# Fitting a minibinder to the strands and loops of GrpE

The target is GrpE, a nucleotide exchange factor from Actinomycetes. Its site mixes exposed backbone, nonpolar side chains and charges of both signs. A binder must cover the greasy surface while finding partners for the polar groups it shields from water.

Target sequence: MTGPGEPAAAGPGEIASTASEEPVGMGPAGTEFAGTESAGTGEVLRRLDELTDLFRRRLQDDRDKRRLIEKLDERLSQAESGPFRQYLHPFVNGLALVLDRLDRYAGPDPEFIASIRAELLQLLSLHGVTEVPVSGAFDPSRHEAVGVREAPGTPPGTVLEVYSRGLAHGPWVFRPARVVVSAAPPETREARP

Starting minibinder: MEVLKSTAEKDGDTVVVRWELKDDDTGEKFSAKFIRTKNEDTGEYEYRTKFKNEDGSFDTDISSEEYLKIFRMMMDEAEKLD

Predicted structure:
């Protein structure tokens, strides 16, 4: 799409992005690029701005097409995110095993190992794969407990140690962080088979 | 939480405990699988736990308190096979 390259008549360019001086419908994709100016109407159309470059030319009618576009956007988002995360899952888990080896290293030159670990984590982060946070309270959706220990003076359910780091891509958890968690003061009842 | 069914198996140094559970408040059923393995290099035990809803999904809505209570109870159950 051409949008932005064509200066419009009046101010240079931002407007209309410009596809021509068509009414609102082609002020596309995003809703309030650059904030809410005195530009035209159609706040809903501005809402679509970030998708405009992808879908703008296919819009024909206003309201009925908005609902269809919202449905397609949902499907497109799932199609782009789900397969991507599923496809990368084995790679990320494999890299996590390498990180685990680096974390367990106890030989000479720990600073060299730490630098390699940091580089690997930075590479993962560039692709949106980040560490699961492990400070604070235990979170079953992002953590896996591998042990429970009494820790007087610590609220129950607090992460005490990290056995292995977790990795996530936004809300998608590739691997939970494996942690040791503080125990509640015991009023333990026996399990019943 | 109520344990409706419990099985436990030991194969060498690996213990697997499987529970079927029912939430007393909601009546929802789910299962928990607890695996204890021995790391041959260090001699220490390693633990894995997985919860599964009755429909087979893994996104169980369990509070952290209940998770940890169940984990501790299943760990104790595994120790009985030693």
């Amino acid at each position: 799409m051409t949008g932005p390259g064509e200066p419009a008549a009046a101010g240079p360019g931002e407007i209309a992005s410009t596809a021509s001086e068509e009414p609102v419908g082609m002020g596309p994709a995003g809703t309030e690029f650059a904030g809410t100016e005195s530009a035209g109407t159609g706040e809903v159309l501005r809402r679509l701005d970030e998708l405009t470059d992808l879908f703008r030319r296919r819009l024909q009618d206003d309201r009925d097409k908005r609902r269809l576009i919202e449905k397609l956007d949902e499907r497109l988002s799932q199609a782009e995110s789900g397969p991507f995360r599923q496809y990368l899952h084995p790679f990320v888990n494999g890299l996590a095993l390498v990180l685990d080896r680096l974390d367990r290293y106890a030989g000479p030159d720990p600073e060299f190992i730490a630098s390699i670990r940091a580089e690997l984590l930075q590479l993962l982060s560039l692709h949106g794969v980040t560490e699961v946070p492990v400070s604070g309270a235990f979170d079953p959706s992002r953590h896996e407990a591998v042990g429970v220990r009494e820790a007087p003076g610590t609220p129950p359910g607090t992460v005490l140690e990290v056995y292995s780091r977790g990795l996530a891509h936004g809300p998608w958890v590739f691997r939970p962080a494996r942690v040791v968690v503080s125990a509640a003061p015991p009023e333990t009842r026996e399990a019943r088979p | 939480m109520e344990v409706l069914k419990s099985t436990a198996e030991k194969d060498g140094d690996t213990v697997v405990v499987r529970w079927e559970l029912k939430d007393d408040d909601t009546g929802e059923k789910f299962s928990a699988k607890f695996i204890r393995t021995k790391n041959e290099d260090t001699g220490e035990y390693e633990y894995r736990t997985k919860f599964k809803n009755e429909d087979g999904s893994f996104d169980t809505d369990i509070s952290s308190e209940e998770y940890l209570k169940i984990f501790r109870m299943m760990m104790d159950e595994a120790e009985k096979l030693d």

All structures and binding outcomes here are predicted by computation, not measured.

The binder's fourth strand initially runs along target Glu144 to Val146, while its helix sets Ser64, Tyr67, Leu68 and Phe71 against a patch including target Phe138, Pro140, Val148 and Val181. Each trial modifies the running best, and substitutions carry forward only when they outperform it.

## Trial 1: E77Q

E77Q leaves predicted binding unchanged. Neither glutamate nor glutamine at this binder helix position holds a steady target contact, so the charge appears dispensable.

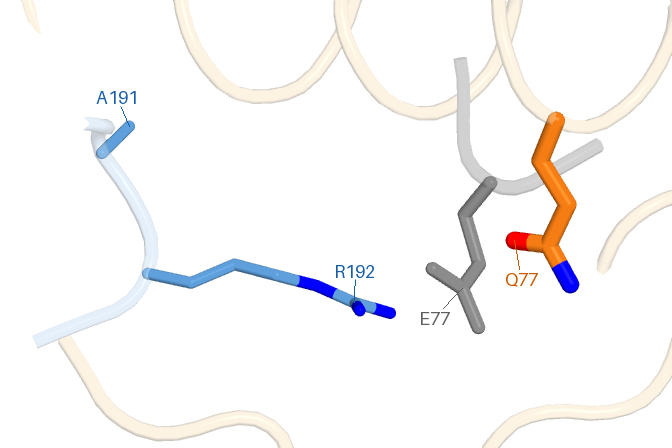
E77Q near target Ala191 and Arg192, with the old side chain gray, the new one orange and target residues blue. In every panel, a dashed line is a polar contact in that particular model; the text goes by what most predictions agree on, which may be fewer bonds.

## Trial 2: S64L, L68F, F71Y

Together, S64L, L68F and F71Y underperform badly in silico. The original helix residues cover target Phe138, Pro140, Val181 and Ala145 through Val148, whereas the variant has no reliable placement. Enlarging all three may overcrowd this face, though none can be blamed individually.

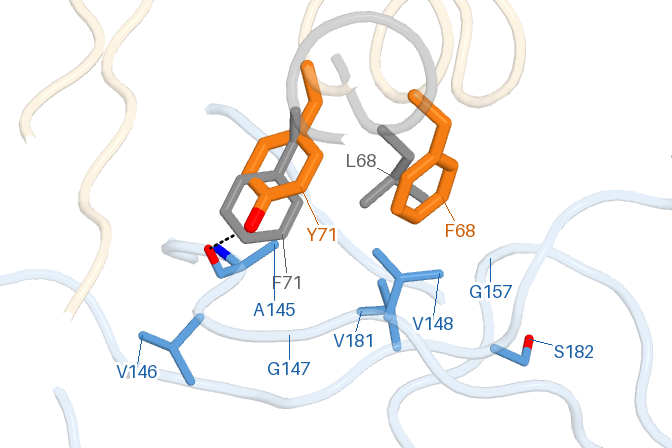
F71Y and L68F with target Ala145 through Val148 and Val181.

## Trial 3: I62T

I62T is computed to be strongly unfavorable. Binder Ile62 only grazes target Pro140, yet with threonine the complex cannot be modelled confidently. So light a contact does not explain the loss; perhaps the nonpolar side chain supports the binder's own loop.

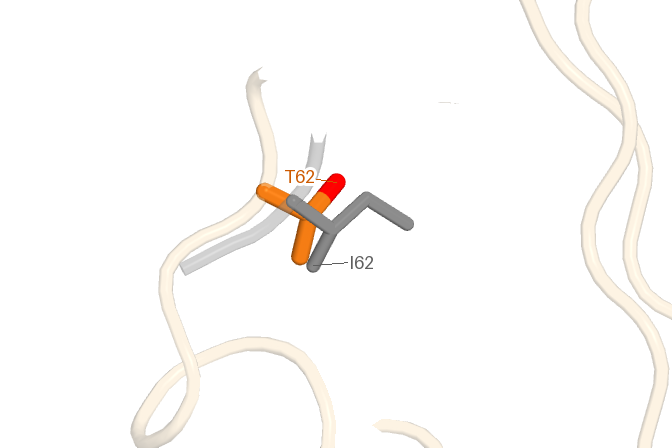
I62T overlaid on the earlier pose, with no target residue close enough to draw.

## Trial 4: R48E, L68V, R72L

With R48E, L68V and R72L, predicted binding is sharply reduced, and no dependable pose emerges. Glutamate replaces binder Arg48's salt-bridging charge with one that could repel target Glu144. Valine shortens the side chain covering target Phe138 and Val181, while binder Arg72 had merely brushed target Ala183 and Ala184. Their separate effects are unresolved.

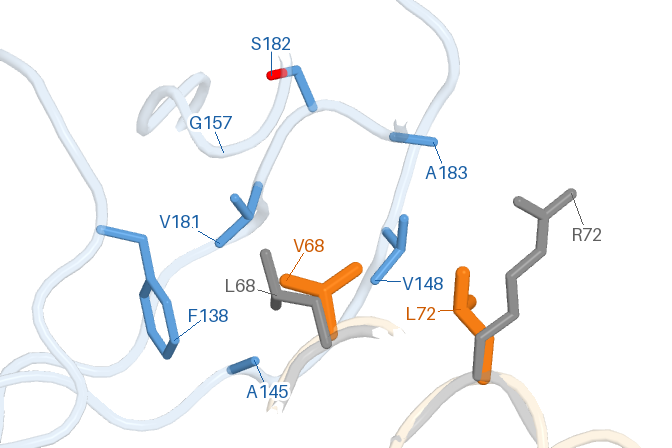
L68V and R72L overlaid on the earlier pose, near target Phe138, Val148, Val181 and Ala183.

## Trial 5: R48P

R48P makes the modelled interface deteriorate severely. Binder Arg48 lies against target Glu144 and Arg178, but the proline variant finds no convincing position. Proline lacks an amide hydrogen and restricts the backbone, so it probably distorts a strand whose neighboring residues hydrogen-bond to the target.

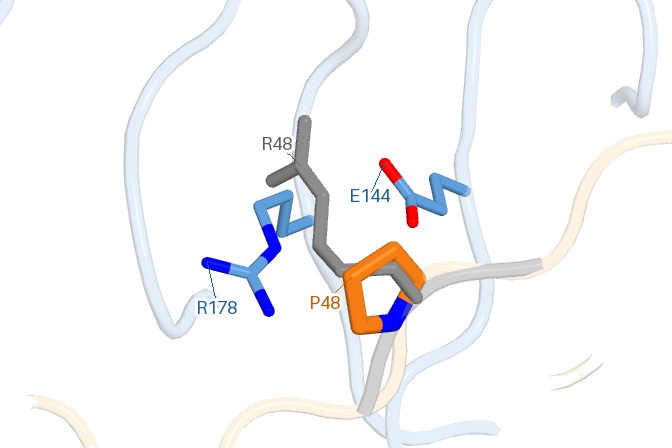
R48P overlaid on the earlier pose, beside target Glu144 and Arg178.

## Trial 6: E46K, S64T, E77R

The combination of E46K, S64T and E77R is computed to be neutral. Binder Lys46 loses glutamate's hydrogen bond to target Tyr163. Binder Thr64 keeps the packing against target Phe138 and Pro140 and adds a hydrogen bond to the Phe138 backbone, while position 77 stays unengaged. The changes may cancel, or each may matter little.

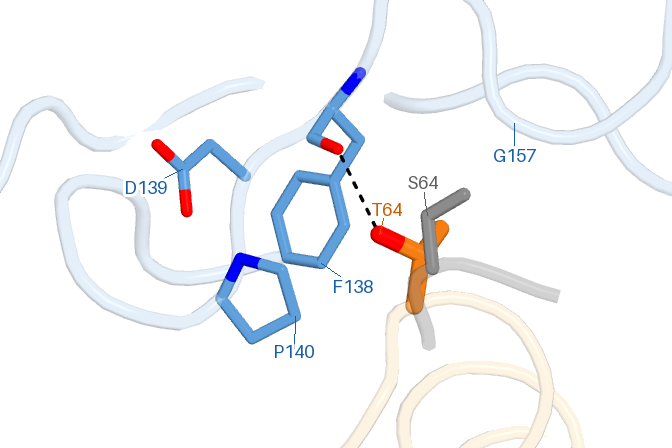
S64T beside target Phe138 and Pro140.

## Trial 7: R72F

R72F underperforms in silico. The new ring rests against target Val148, Ala183 and Arg189, where arginine made only glancing contact. However, binder Leu68 loses target Val181, and binder Phe71 loses target Gly147. Rigid bulk at the edge seems to disturb the central packing.

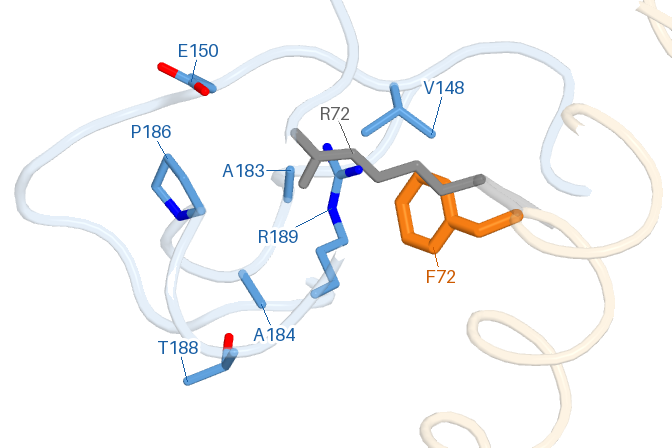
R72F among target Val148, Ala183 and Arg189.

## Trial 8: F58R, S64A, R72E

Predicted binding is improved by F58R, S64A and R72E, and this variant becomes the running best. Binder Glu72 packs against target Val148 and forms a salt bridge with target Arg189, replacing a like charge with a complementary one. Binder Ala64 still meets target Phe138 and Pro140, and loop position 58 has no stable contact before or after. The salt bridge is a plausible contributor, but the gain belongs to the set.

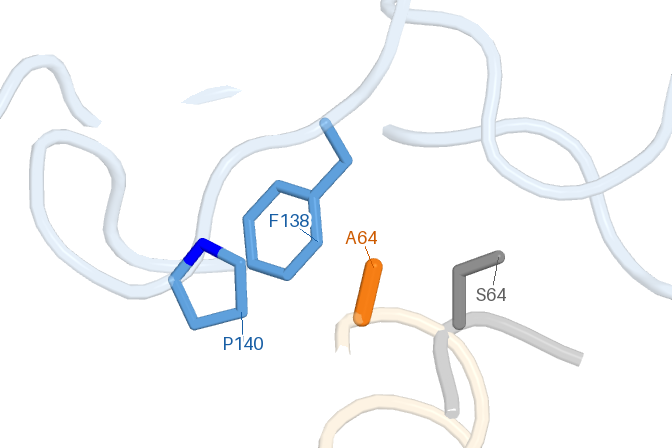
S64A against target Phe138 and Pro140.

## Trial 9: E28Q

E28Q performs on a par with the running best in silico. This position in the binder's third strand has no lasting target contact in either form, which likely explains the indifference.

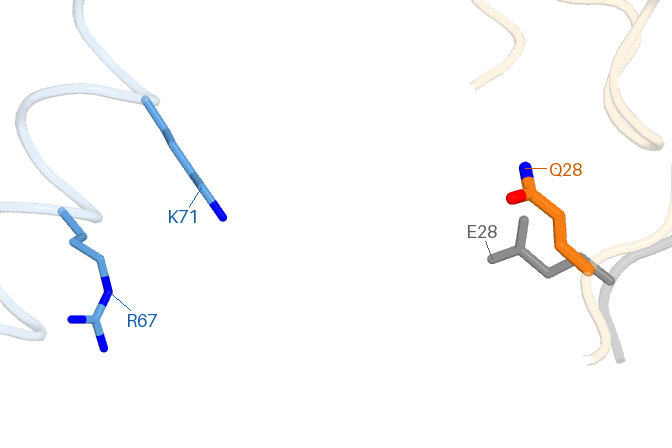
E28Q with target Arg67 and Lys71.

## Trial 10: Y67F

Y67F greatly reduces predicted binding. Binder Tyr67 packs against target Phe138, Pro140 and Ala145 and hydrogen-bonds to the Ala145 backbone. Phenylalanine retains the ring but lacks the hydroxyl, and the pose becomes uncertain. That hydroxyl probably anchors the helix by satisfying a backbone group that the ring shields from water.

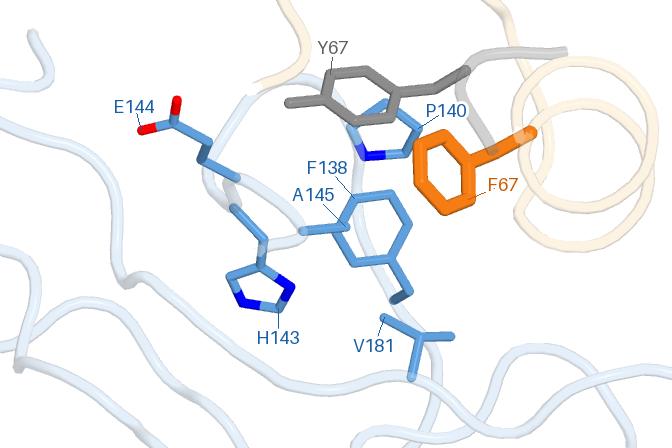
Y67F with target Phe138, Pro140 and Ala145.

## Trial 11: A64R

A64R is computed to be unfavorable. Arginine keeps alanine's contacts with target Phe138 and Pro140, reaches target Gly157 and hydrogen-bonds to the Phe138 backbone. Meanwhile, binder Glu46 loses its bond to target Tyr163. That bond also vanished in trial 6 without a net penalty, so the contacts leave the cause unclear.

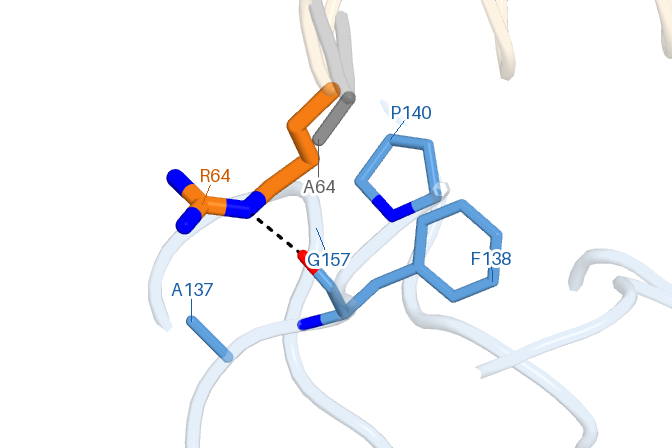
A64R near target Phe138, Pro140 and Gly157.

## Trial 12: T49S

With T49S the modelled interface improves, giving a new running best. Binder Ser49 preserves threonine's backbone hydrogen bond to target Glu144 and adds a bond to the target Ala145 backbone. Dropping the methyl group may free the hydroxyl to turn toward this partner. Nearby, binder Arg48 gains packing against target Arg178, while binder Tyr47 loses its backbone bond to that residue.

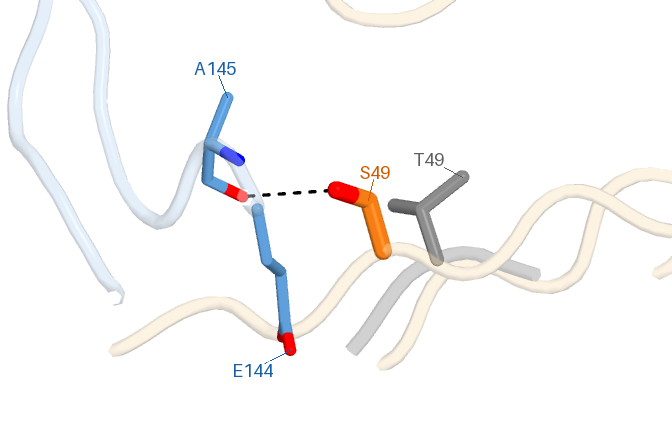
T49S beside target Glu144 and Ala145.

## Trial 13: D59H

D59H outperforms the running best in silico and takes its place. Neither residue at this binder loop position engages the target steadily. Its neighbor Arg58, however, now hydrogen-bonds to the backbone of target Pro140 and Ser141 and packs against target Pro176. Removing the adjacent negative charge may release the arginine or reshape the loop.

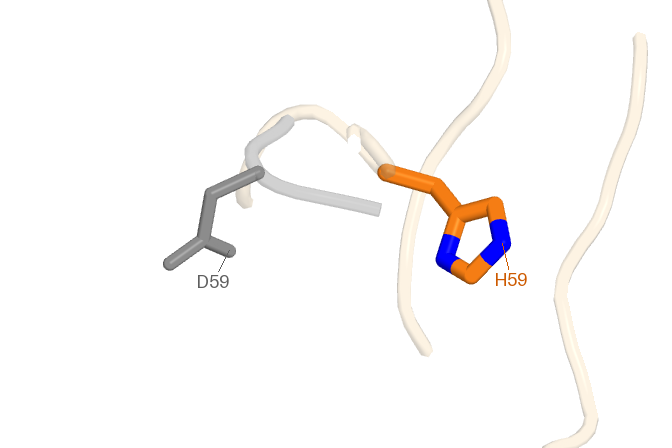
D59H with the old binder overlaid on the new pose and no target residue close enough to draw.

## Trial 14: R58H

Predicted binding is reduced by R58H. Histidine keeps none of binder Arg58's contacts with target Pro140, Ser141 and Pro176. Arginine's length and hydrogen-bond donors apparently suit these backbone carbonyls, supporting the idea that D59H works through its neighbor.

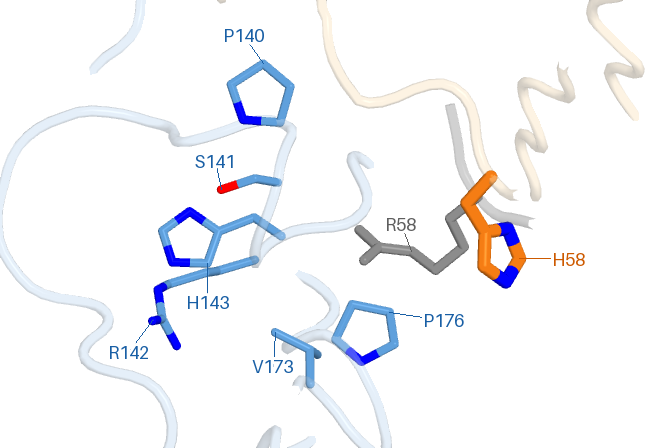
R58H near target Pro140, Ser141 and Pro176.

## Trial 15: R48G

R48G is computed to be neutral. Glycine gives up the salt bridge to target Glu144 and only skims target Ala145, Val146 and Arg178. The binder shifts, and its Ser49 loses the backbone bond to Glu144, but its Lys50 takes over the salt bridge. This replacement, and relief from the like charge of Arg178, may compensate. The tolerance also suggests that proline's trouble lay in the backbone.

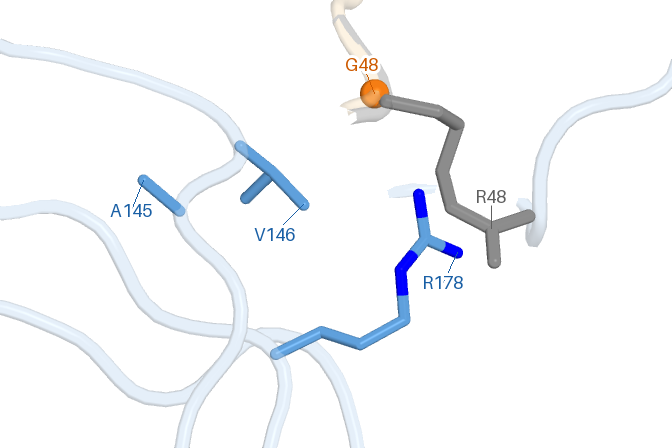
R48G with the old binder overlaid on the new pose, near target Ala145, Val146 and Arg178.

## Trial 16: A64R

On the current running best, A64R leaves predicted binding unchanged. Arginine again bonds to the target Phe138 backbone and packs against Phe138 and Gly157, but gives up alanine's contact with target Pro140. The contrast with trial 11 suggests that its cost depends on the surrounding binder sequence.

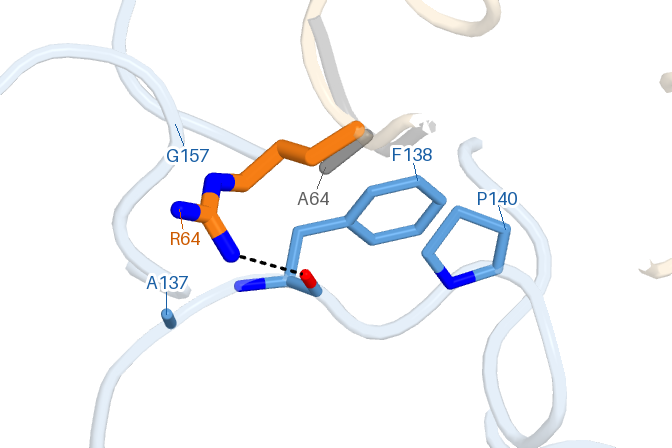
A64R with target Phe138, Pro140 and Gly157.

## Trial 17: M1P

The modelled interface holds steady with M1P. The binder's first residue has no persistent target contact either way, and a chain end probably accommodates proline easily.

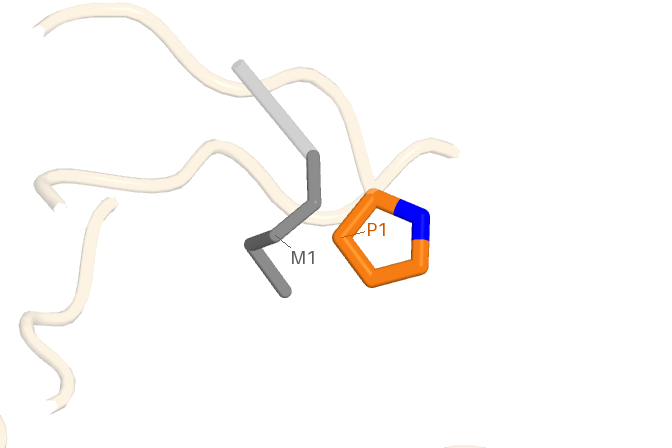
M1P, with no target residue close enough to draw.

## Trial 18: E72M

E72M matches the running best in silico. Binder Glu72 by now packs against target Val148 without its earlier salt bridge. Methionine keeps that packing, although binder Phe71 loses target Val146. A flexible chain seems sufficient here, even without a negative charge.

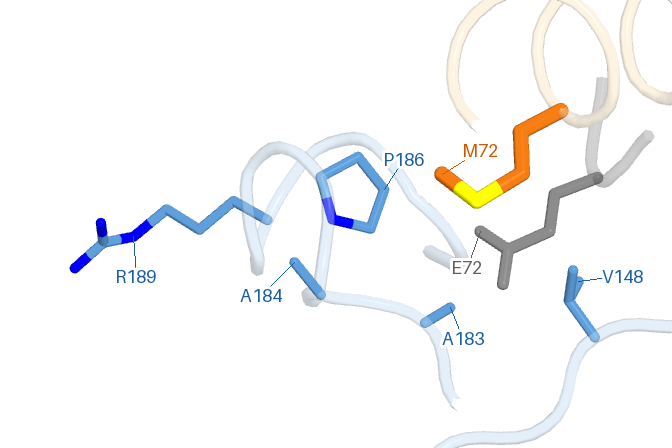
E72M near target Val148, Ala183 and Arg189.

## What this target wants from a binder

The overall best comes from trial 13 and carries T49S, F58R, D59H, S64A and R72E. It far outperforms the starting design in silico, with a confidently modelled interface.

Final sequence: MEVLKSTAEKDGDTVVVRWELKDDDTGEKFSAKFIRTKNEDTGEYEYRSKFKNEDGSRHTDISAEEYLKIFEMMMDEAEKLD

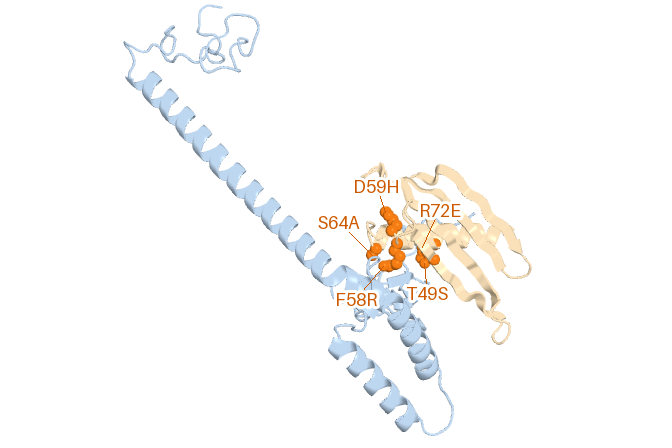
The final complex, with the target pale blue, the binder pale orange and side chains that differ from the start as orange spheres.

The predictions favor a nonpolar helix face, with binder Tyr67, Leu68 and Phe71 covering target Phe138, Pro140, Val181 and Ala145 through Val148. Alanine suffices at binder position 64, where arginine's extra contacts bring no gain. Position 72 accepts glutamate or methionine against target Val148, while binder Asp76 pairs with target Arg189 in the final model.

They also favor hydrogen bonds to the target's backbone: the hydroxyls of binder Ser49 and Tyr67 at Ala145, and the long side chain of binder Arg58, helped by His59, at Pro140 and Ser141. Target Glu144 finds a positive partner in binder Arg48 or, failing that, Lys50.

The predictions argue against removing the binder's Tyr67 hydroxyl, shortening Arg58 to histidine, or placing proline at 48, threonine at 62 or phenylalanine at 72. Enlarging positions 64, 68 and 71 together is also best avoided.